Mutating a nanobody against a RelE/ParE family toxin

The target is a type II toxin-antitoxin system RelE/ParE family toxin from Planomonospora.

Target sequence: MARYTVFLDHEAALAASAMPDRVLKEIVSVLGTLAEDPYPGSDMLDPEGPQTERLVVGESVVMTLVINESAHEINVLGVIWTG

Starting nanobody, numbered sequentially along the chain: QVQLQESGGGLVQAGGSLRLSCAASGTIRSIALMGWYRQAPGKERELVAGILRRSRTKYADSVKSRFTISRDNAKNTVYLQMNSLKPEDTAVYYCAAINRPNLNYLYWGQGTQVTVSS

In silico complex, binder last:
């Protein structure tokens, strides 16, 4: 129901800030969707690990994130431009 | 730490098939993602197919139903079966991987050329 608050870890934010505008547009769009519900649009990072560690494989970007359910937050740990 | 080696590229006629392999070696702890990207001259590198642990797969729309990604976890090897190849599939195909614990780094192979003639 309520949107998740999205935070980027320091290294993720630095990486994103150096990317082309069109990749940044993809990141913003994907994070907007994840903020509504982070589970359908992502995959478990490790199927034997916690459900809250997620991987997002986009067209131009790969992102890794951790969901803090008690705080209703998404922490983006990594953003990797694949181009 | 991690080296990726692609193989299986080559020249093939349209409608034909190729099977690409990518073997990961080095200091491997846990491969969270392996996948294939491709880059044609003058174009940006694009996702072709990715496979996560326990066989969750993703495909670019342009290759769905024609390409199949699979993985042999015992060998840390990923395969790309490419069927019904088209001239627009011509590109250098790169293997990529995320090896835990470094989730902020994507390892790349050196690439293998695939050329599809009409």
């Amino acid at each position: 129901m309520a949107r998740y608050t999205v935070f980027l870890d320091h290294e993720a934010a630095l990486a994103a800030s150096a990317m082309p505008d069109r990749v940044l547009k993809e990141i913003v769009s994907v994070l907007g969707t994840l903020a509504e519900d982070p589970y359908p649009g992502s995959d478990m990072l490790d199927p034997e690990g916690p459900q809250t560690e997620r991987l997002v494989v986009g067209e131009s970007v790969v992102m890794t994130l951790v969901i803090n359910e008690s705080a209703h937050e998404i922490n983006v740990l990594g953003v990797i431009w694949t181009g | 730490q991690v080296q990726l080696q692609e193989s299986g590229g080559g020249l093939v006629q349209a409608g034909g098939s190729l099977r690409l392999s990518c073997a990961a070696s080095g200091t491997i702890r846990s491969i969270a993602l392996m996948g294939w990207y491709r880059q044609a001259p003058g174009k940006e590198r694009e996702l072709v197919a990715g496979i996560l642990r326990r066989s969750r797969t993703k495909y670019a729309d342009s290759v769905k139903s024609r390409f199949t990604i699979s993985r042999d976890n015992a060998k840390n090897t990923v395969y790309l079966q490419m069927n019904s190849l088209k001239p627009e599939d011509t590109a250098v195909y790169y293997c990529a991987a995320i090896n835990r614990p470094n989730l902020n780094y994507l390892y790349w192979g050196q690439g293998t050329q695939v050329t599809v003639s009409s």

All structures and changes in binding here are computed, not measured.

Variant 1. The mutation is L to F at position 52, in CDR2. The variant is predicted to bind as strongly as its parent, the starting nanobody. Leucine rests against target D43 and L55, and the ring also reaches V57, with no evident benefit. Leucine stays.

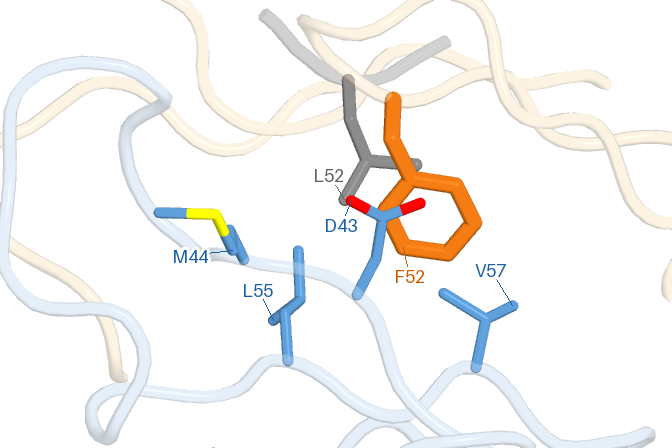
L to F at position 52 near target D43, L55 and V57, with the old side chain gray, the new one orange and target residues blue. These views use one predicted model apiece and draw its polar contacts as dashes; the description keeps to bonds found in a majority of the models.

Variant 2. For predicted binding, R to N at position 100, in CDR3, is neutral. Arginine forms salt bridges with target D46 and E53, while asparagine finds no lasting partner. These charge pairs seem to contribute little, perhaps because water competes for them. The parent is unchanged.

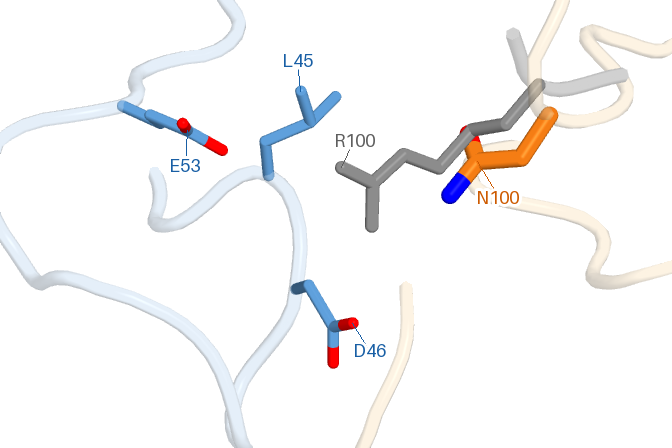
R to N at position 100, with target L45, D46 and E53.

Variant 3. With L to A at position 33, in CDR1, the nanobody is expected to bind about as well. Leucine meets target V57 and V62, whereas alanine only grazes L55. A new backbone hydrogen bond from binder L103 to target T64 may offset the loss. The mutation is not kept.

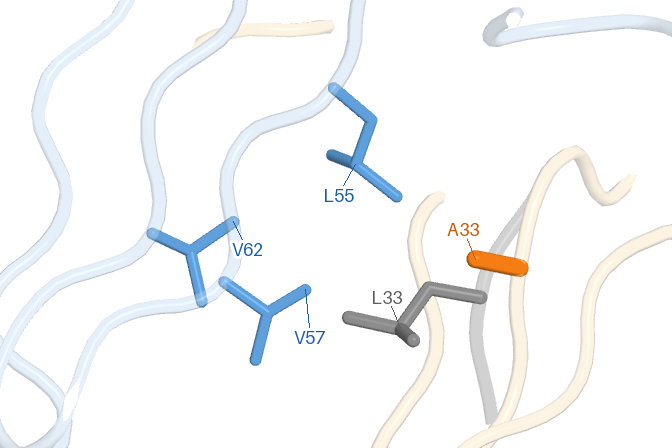
L to A at position 33, with target L55, V57 and V62.

Variant 4. Changing Y to I at position 105, in CDR3, gives a variant modelled to bind as strongly as the parent. Either side chain just brushes target I80, so little is at stake. Binder L52 loses touch with target L55 at no apparent cost. Tyrosine stays.

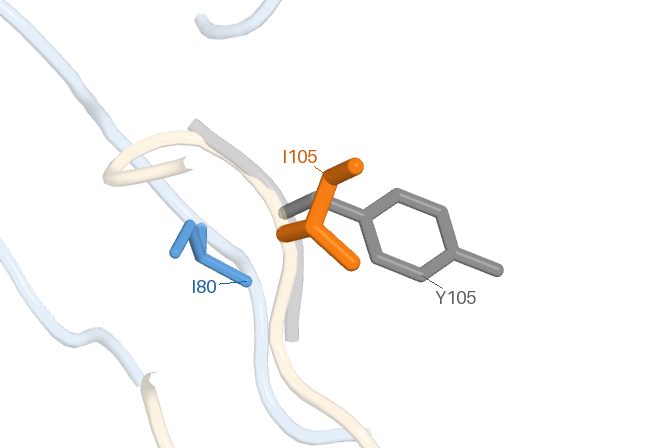
Y to I at position 105, with target I80.

Variant 5. The mutation L to F at position 33 is predicted to be beneficial. The side chain trades target V62 for L55 while holding on to V57. A flat ring plausibly covers these nonpolar strand residues better than leucine does. This variant becomes the parent.

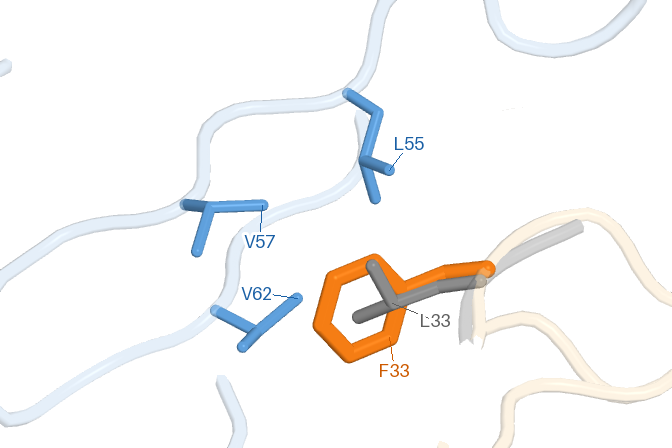
L to F at position 33, with target L55, V57 and V62.

Variant 6. The variant with I to F at position 98, in CDR3, binds better in the prediction. Isoleucine only skims target L55, V62 and I80. Phenylalanine settles against them and extends to L45 and T64, apparently filling a largely hydrophobic space. The gain comes even though binder A32 leaves target L45, binder F33 leaves target L55, and binder R100 loses its salt bridge to target E53. F98 is carried forward.

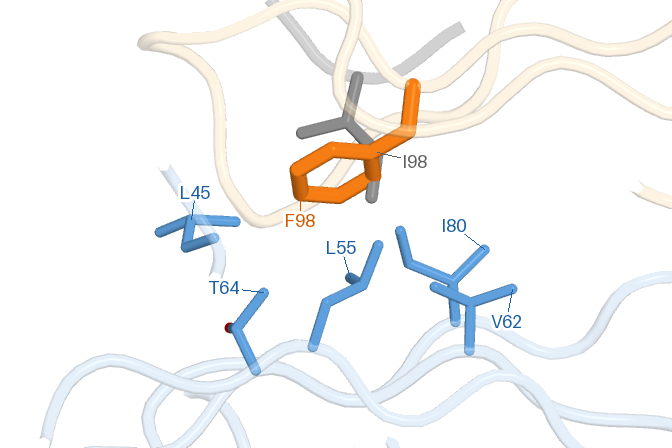
I to F at position 98, with target L45, L55, V62, T64 and I80.

Variant 7. Next is F to W at position 33, and the variant is expected to bind less strongly than the parent. Both rings lie against target V57, but binder F98 now loses target V62. Despite some new contacts elsewhere, the bulkier indole may disturb the fit of F98. F33 stays.

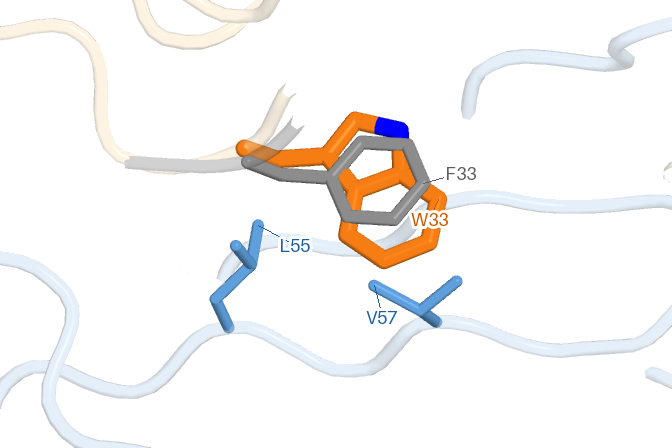
F to W at position 33, with target L55 and V57.

Variant 8. For modelled binding, F to N at position 98 is detrimental. The ring's contacts with target L45, L55, V62, T64 and I80 shrink to a faint touch on L55. A small polar amide seems a poor substitute on this greasy surface. F98 stays.

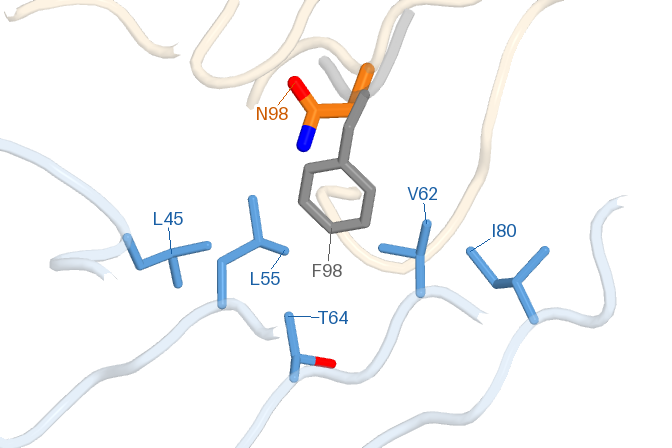
F to N at position 98, with target L45, L55, V62, T64 and I80.

Variant 9. This variant combines F to R at position 33, R to L at position 53 in CDR2, and L to A at position 103 in CDR3. It is predicted to bind far worse. R33 abandons target V57, touches L55, and forms a salt bridge with D43 and hydrogen bonds to the backbone of M44 and L45. Binder L53 contacts target D43, M44 and P47, while A103 gives up target T64 and L77. Binder F98 also loses target V62. The new polar bonds may not repay the lost hydrophobic contact, though no mutation can be blamed alone. None is kept.

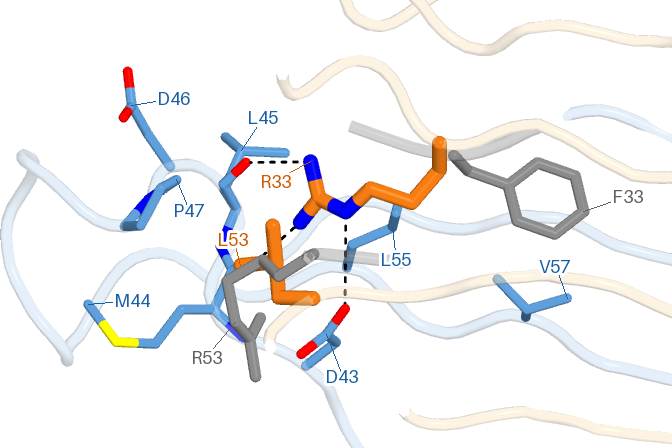
R to L at position 53 and F to R at position 33, with target D43, M44, L45, P47, L55 and V57.

Variant 10. With R to A at position 53, the variant is computed to bind more strongly than the parent. Arginine hydrogen-bonds to the backbone of target M44 and leans on P47. Alanine sits against both without that bond, and binder A32 regains target L45. A small side chain may let the loops settle closer. This is the new parent.

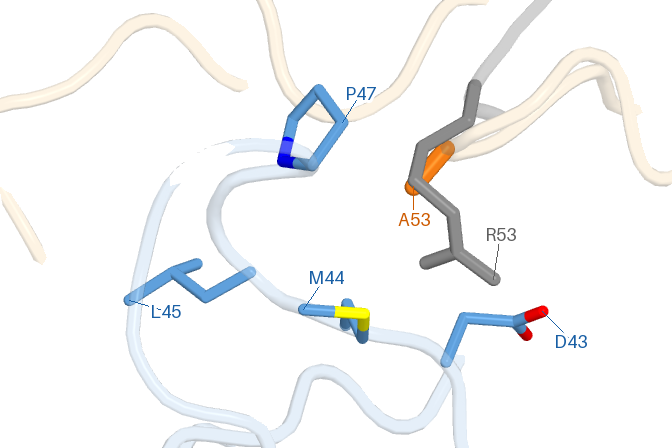
R to A at position 53, with target M44, L45 and P47.

Variant 11. Together, L to F at position 52, R to S at position 54 and R to N at position 56, all in CDR2, are beneficial for predicted binding. F52 adds target L55 to leucine's contacts with D43 and V57, and binder F33 also recovers L55. S54 hydrogen-bonds to target D43, where arginine only grazed M44, P47 and Q51. N56 replaces a salt bridge to D43 with a hydrogen bond. Short polar groups may suit this aspartate, but the credit is shared, and F52 alone was neutral in an earlier parent. All three are carried forward.

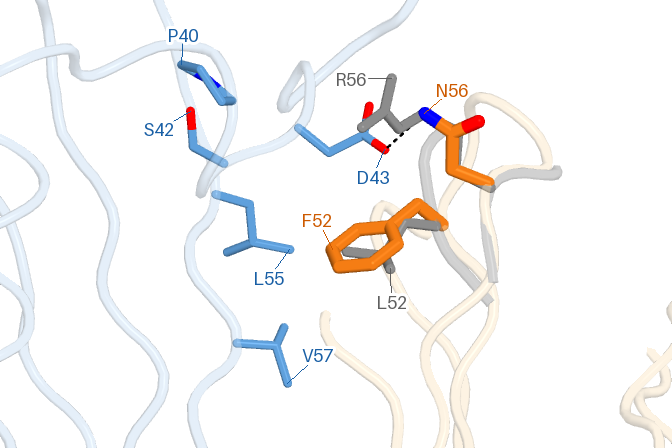
L to F at position 52 and R to N at position 56, with target D43, L55 and V57.

Variant 12. The variant with R to H at position 100 is expected to bind about as well. Histidine keeps the contact with target L45 and drops the salt bridge to D46. As with asparagine, the charge pair looks dispensable. R100 stays.

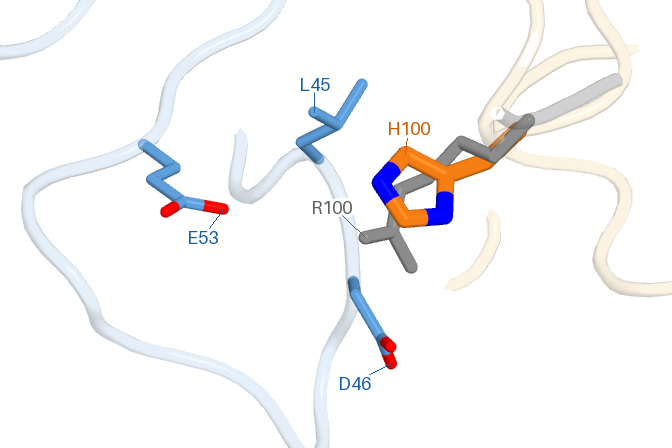
R to H at position 100, with target L45, D46 and E53.

Variant 13. The mutations are F to E at position 33, F to T at position 52 and L to I at position 103. The variant is predicted to bind far less strongly than the parent. E33 still meets target L55 and V57, but puts a charge against them. T52 keeps only target D43, while I103 adds target T64 to L77. Binder L47 loses target V57, and binder S54 its hydrogen bond to D43. Losing both rings is a likely cause, though it is not isolated. All are discarded.

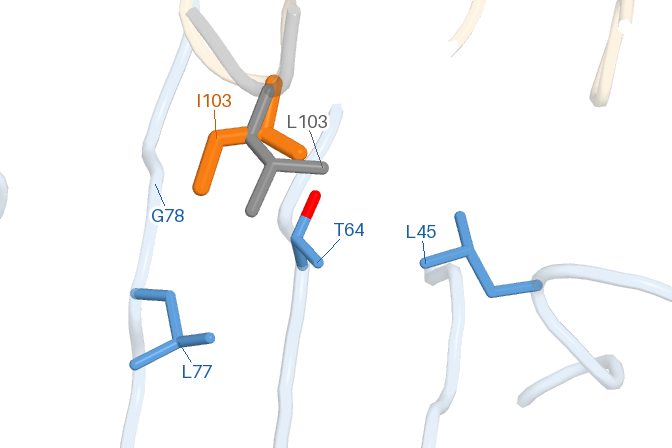
L to I at position 103, with target L45, T64 and L77.

Variant 14. On its own, F to I at position 52 is detrimental to modelled binding. Isoleucine touches target D43 but not L55 or V57. Binder F33 also loses target L55, and binder L47 loses target V57. Leucine matched phenylalanine in the starting design, so isoleucine's branching near the backbone, or the changed surroundings, may matter more than aromaticity. F52 stays.

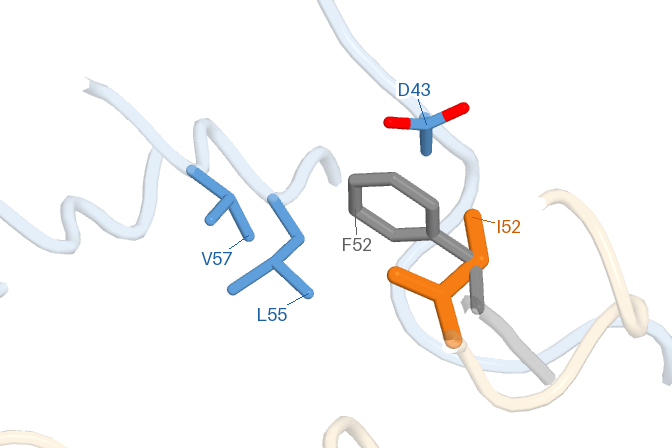
F to I at position 52, with target D43, L55 and V57.

Variant 15. With S to G at position 55, in CDR2, the nanobody binds about as well in the prediction. Neither residue has a persistent contact with the target, which fits the unchanged result. Serine stays.

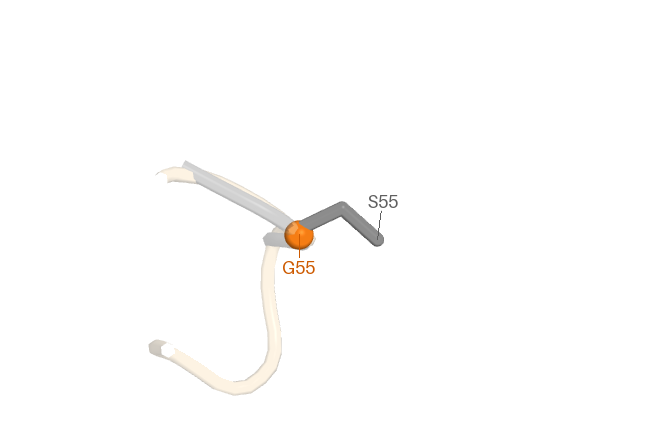
S to G at position 55, with no target residue close enough to be drawn.

Variant 16. Changing F to D at position 33 gives a variant expected to bind less strongly than the parent. Aspartate keeps target L55 but loses V57, while binder A32 and F98 lose target L45 and V62, respectively. A short carboxylate is probably costly to bury on this nonpolar patch. F33 stays.

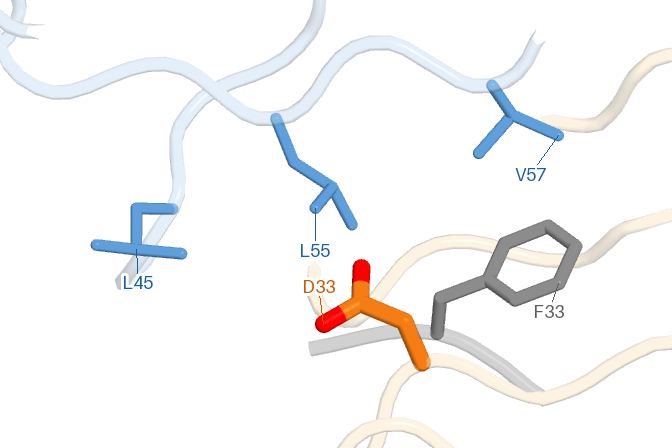
F to D at position 33, with target L45, L55 and V57.

Variant 17. The combination of F to Y at position 52, A to R at position 53 and R to Y at position 100 is predicted to be detrimental. Y52 keeps target D43, L55 and V57, and R53 keeps target P47. Y100 touches target L45 without the salt bridge to D46, and binder F98 loses target T64. These modest shifts do not clearly explain the result. Restoring R53 undoes an earlier gain and may contribute. The parent stands.

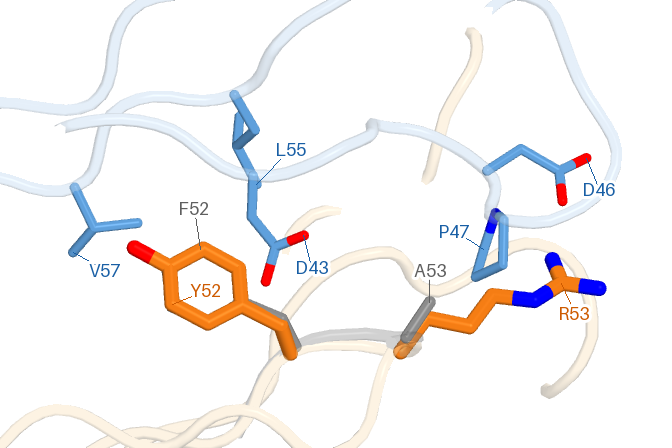
F to Y at position 52 and A to R at position 53, with target D43, P47, L55 and V57.

Variant 18. The variant with L to M at position 103 is modelled to bind about as well. Methionine exchanges leucine's contact with target L77 for L45 and T64, apparently an even trade of hydrophobic contact. Leucine stays.

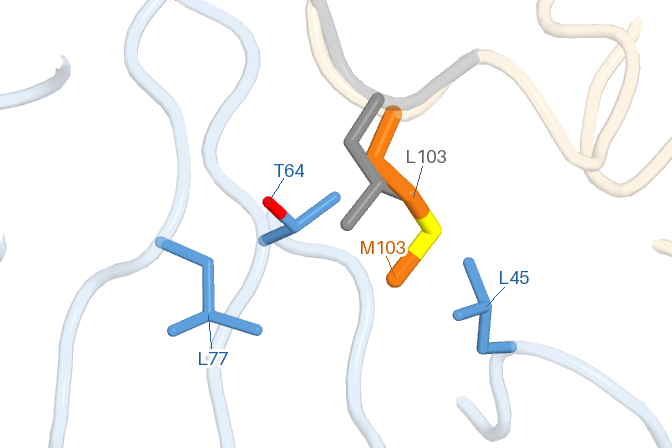
L to M at position 103, with target L45, T64 and L77.

Variant 19. This variant has F to K at position 52, S to V at position 54 and L to G at position 103. It is computed to bind less strongly than the parent. K52 keeps the ring's partners and adds a salt bridge to target D43. V54 touches target D43, M44 and P47 but cannot make serine's hydrogen bond, and G103 loses target L77. Binder F33 and F98 both leave target L55, suggesting a looser hydrophobic centre, though the individual effects are unresolved. None is kept.

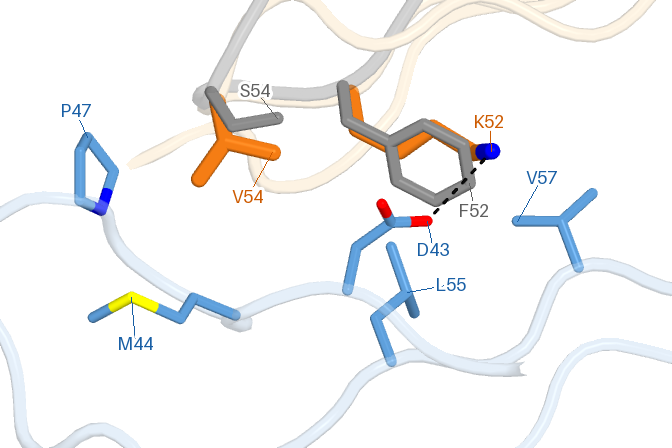
F to K at position 52 and S to V at position 54, with target D43, M44, P47, L55 and V57.

The best design overall is variant 11, which differs from the start by F33, F52, A53, S54, N56 and F98. It is predicted to bind far better than the starting nanobody, and its interface is modelled with confidence.

Final sequence: QVQLQESGGGLVQAGGSLRLSCAASGTIRSIAFMGWYRQAPGKERELVAGIFASSNTKYADSVKSRFTISRDNAKNTVYLQMNSLKPEDTAVYYCAAFNRPNLNYLYWGQGTQVTVSS

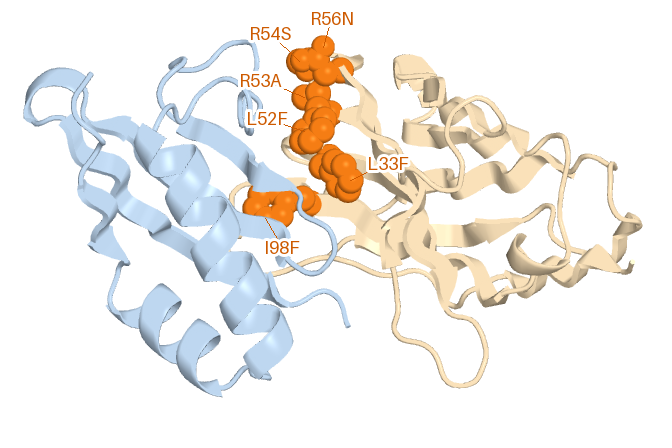
The final complex, with the target pale blue, the binder pale orange and the side chains that differ from the start as orange spheres.

Against this target, the predictions favor hydrophobic cover of the strand residues L55, V57, V62 and I80 and the nearby loop residue L45. Phenylalanine at binder positions 33 and 98 has the clearest support, and at 52 it outperforms isoleucine. Beside the target loop from D43 to P47, the predictions favor alanine over arginine at binder position 53. Short hydrogen-bonding residues at 54 and 56 fit too, though their benefit is seen only together with F52.

Binder positions 55, 100 and 105 tolerate the single mutations tried, and 103 accepts leucine or methionine. Framework contacts, including binder Y37 and W108 with target T82 and binder E44 with target R22, remain untested. The predictions argue against tryptophan or a charged residue at binder position 33, against a small polar residue at 98, and against giving up hydrophobic fit to gain a salt bridge.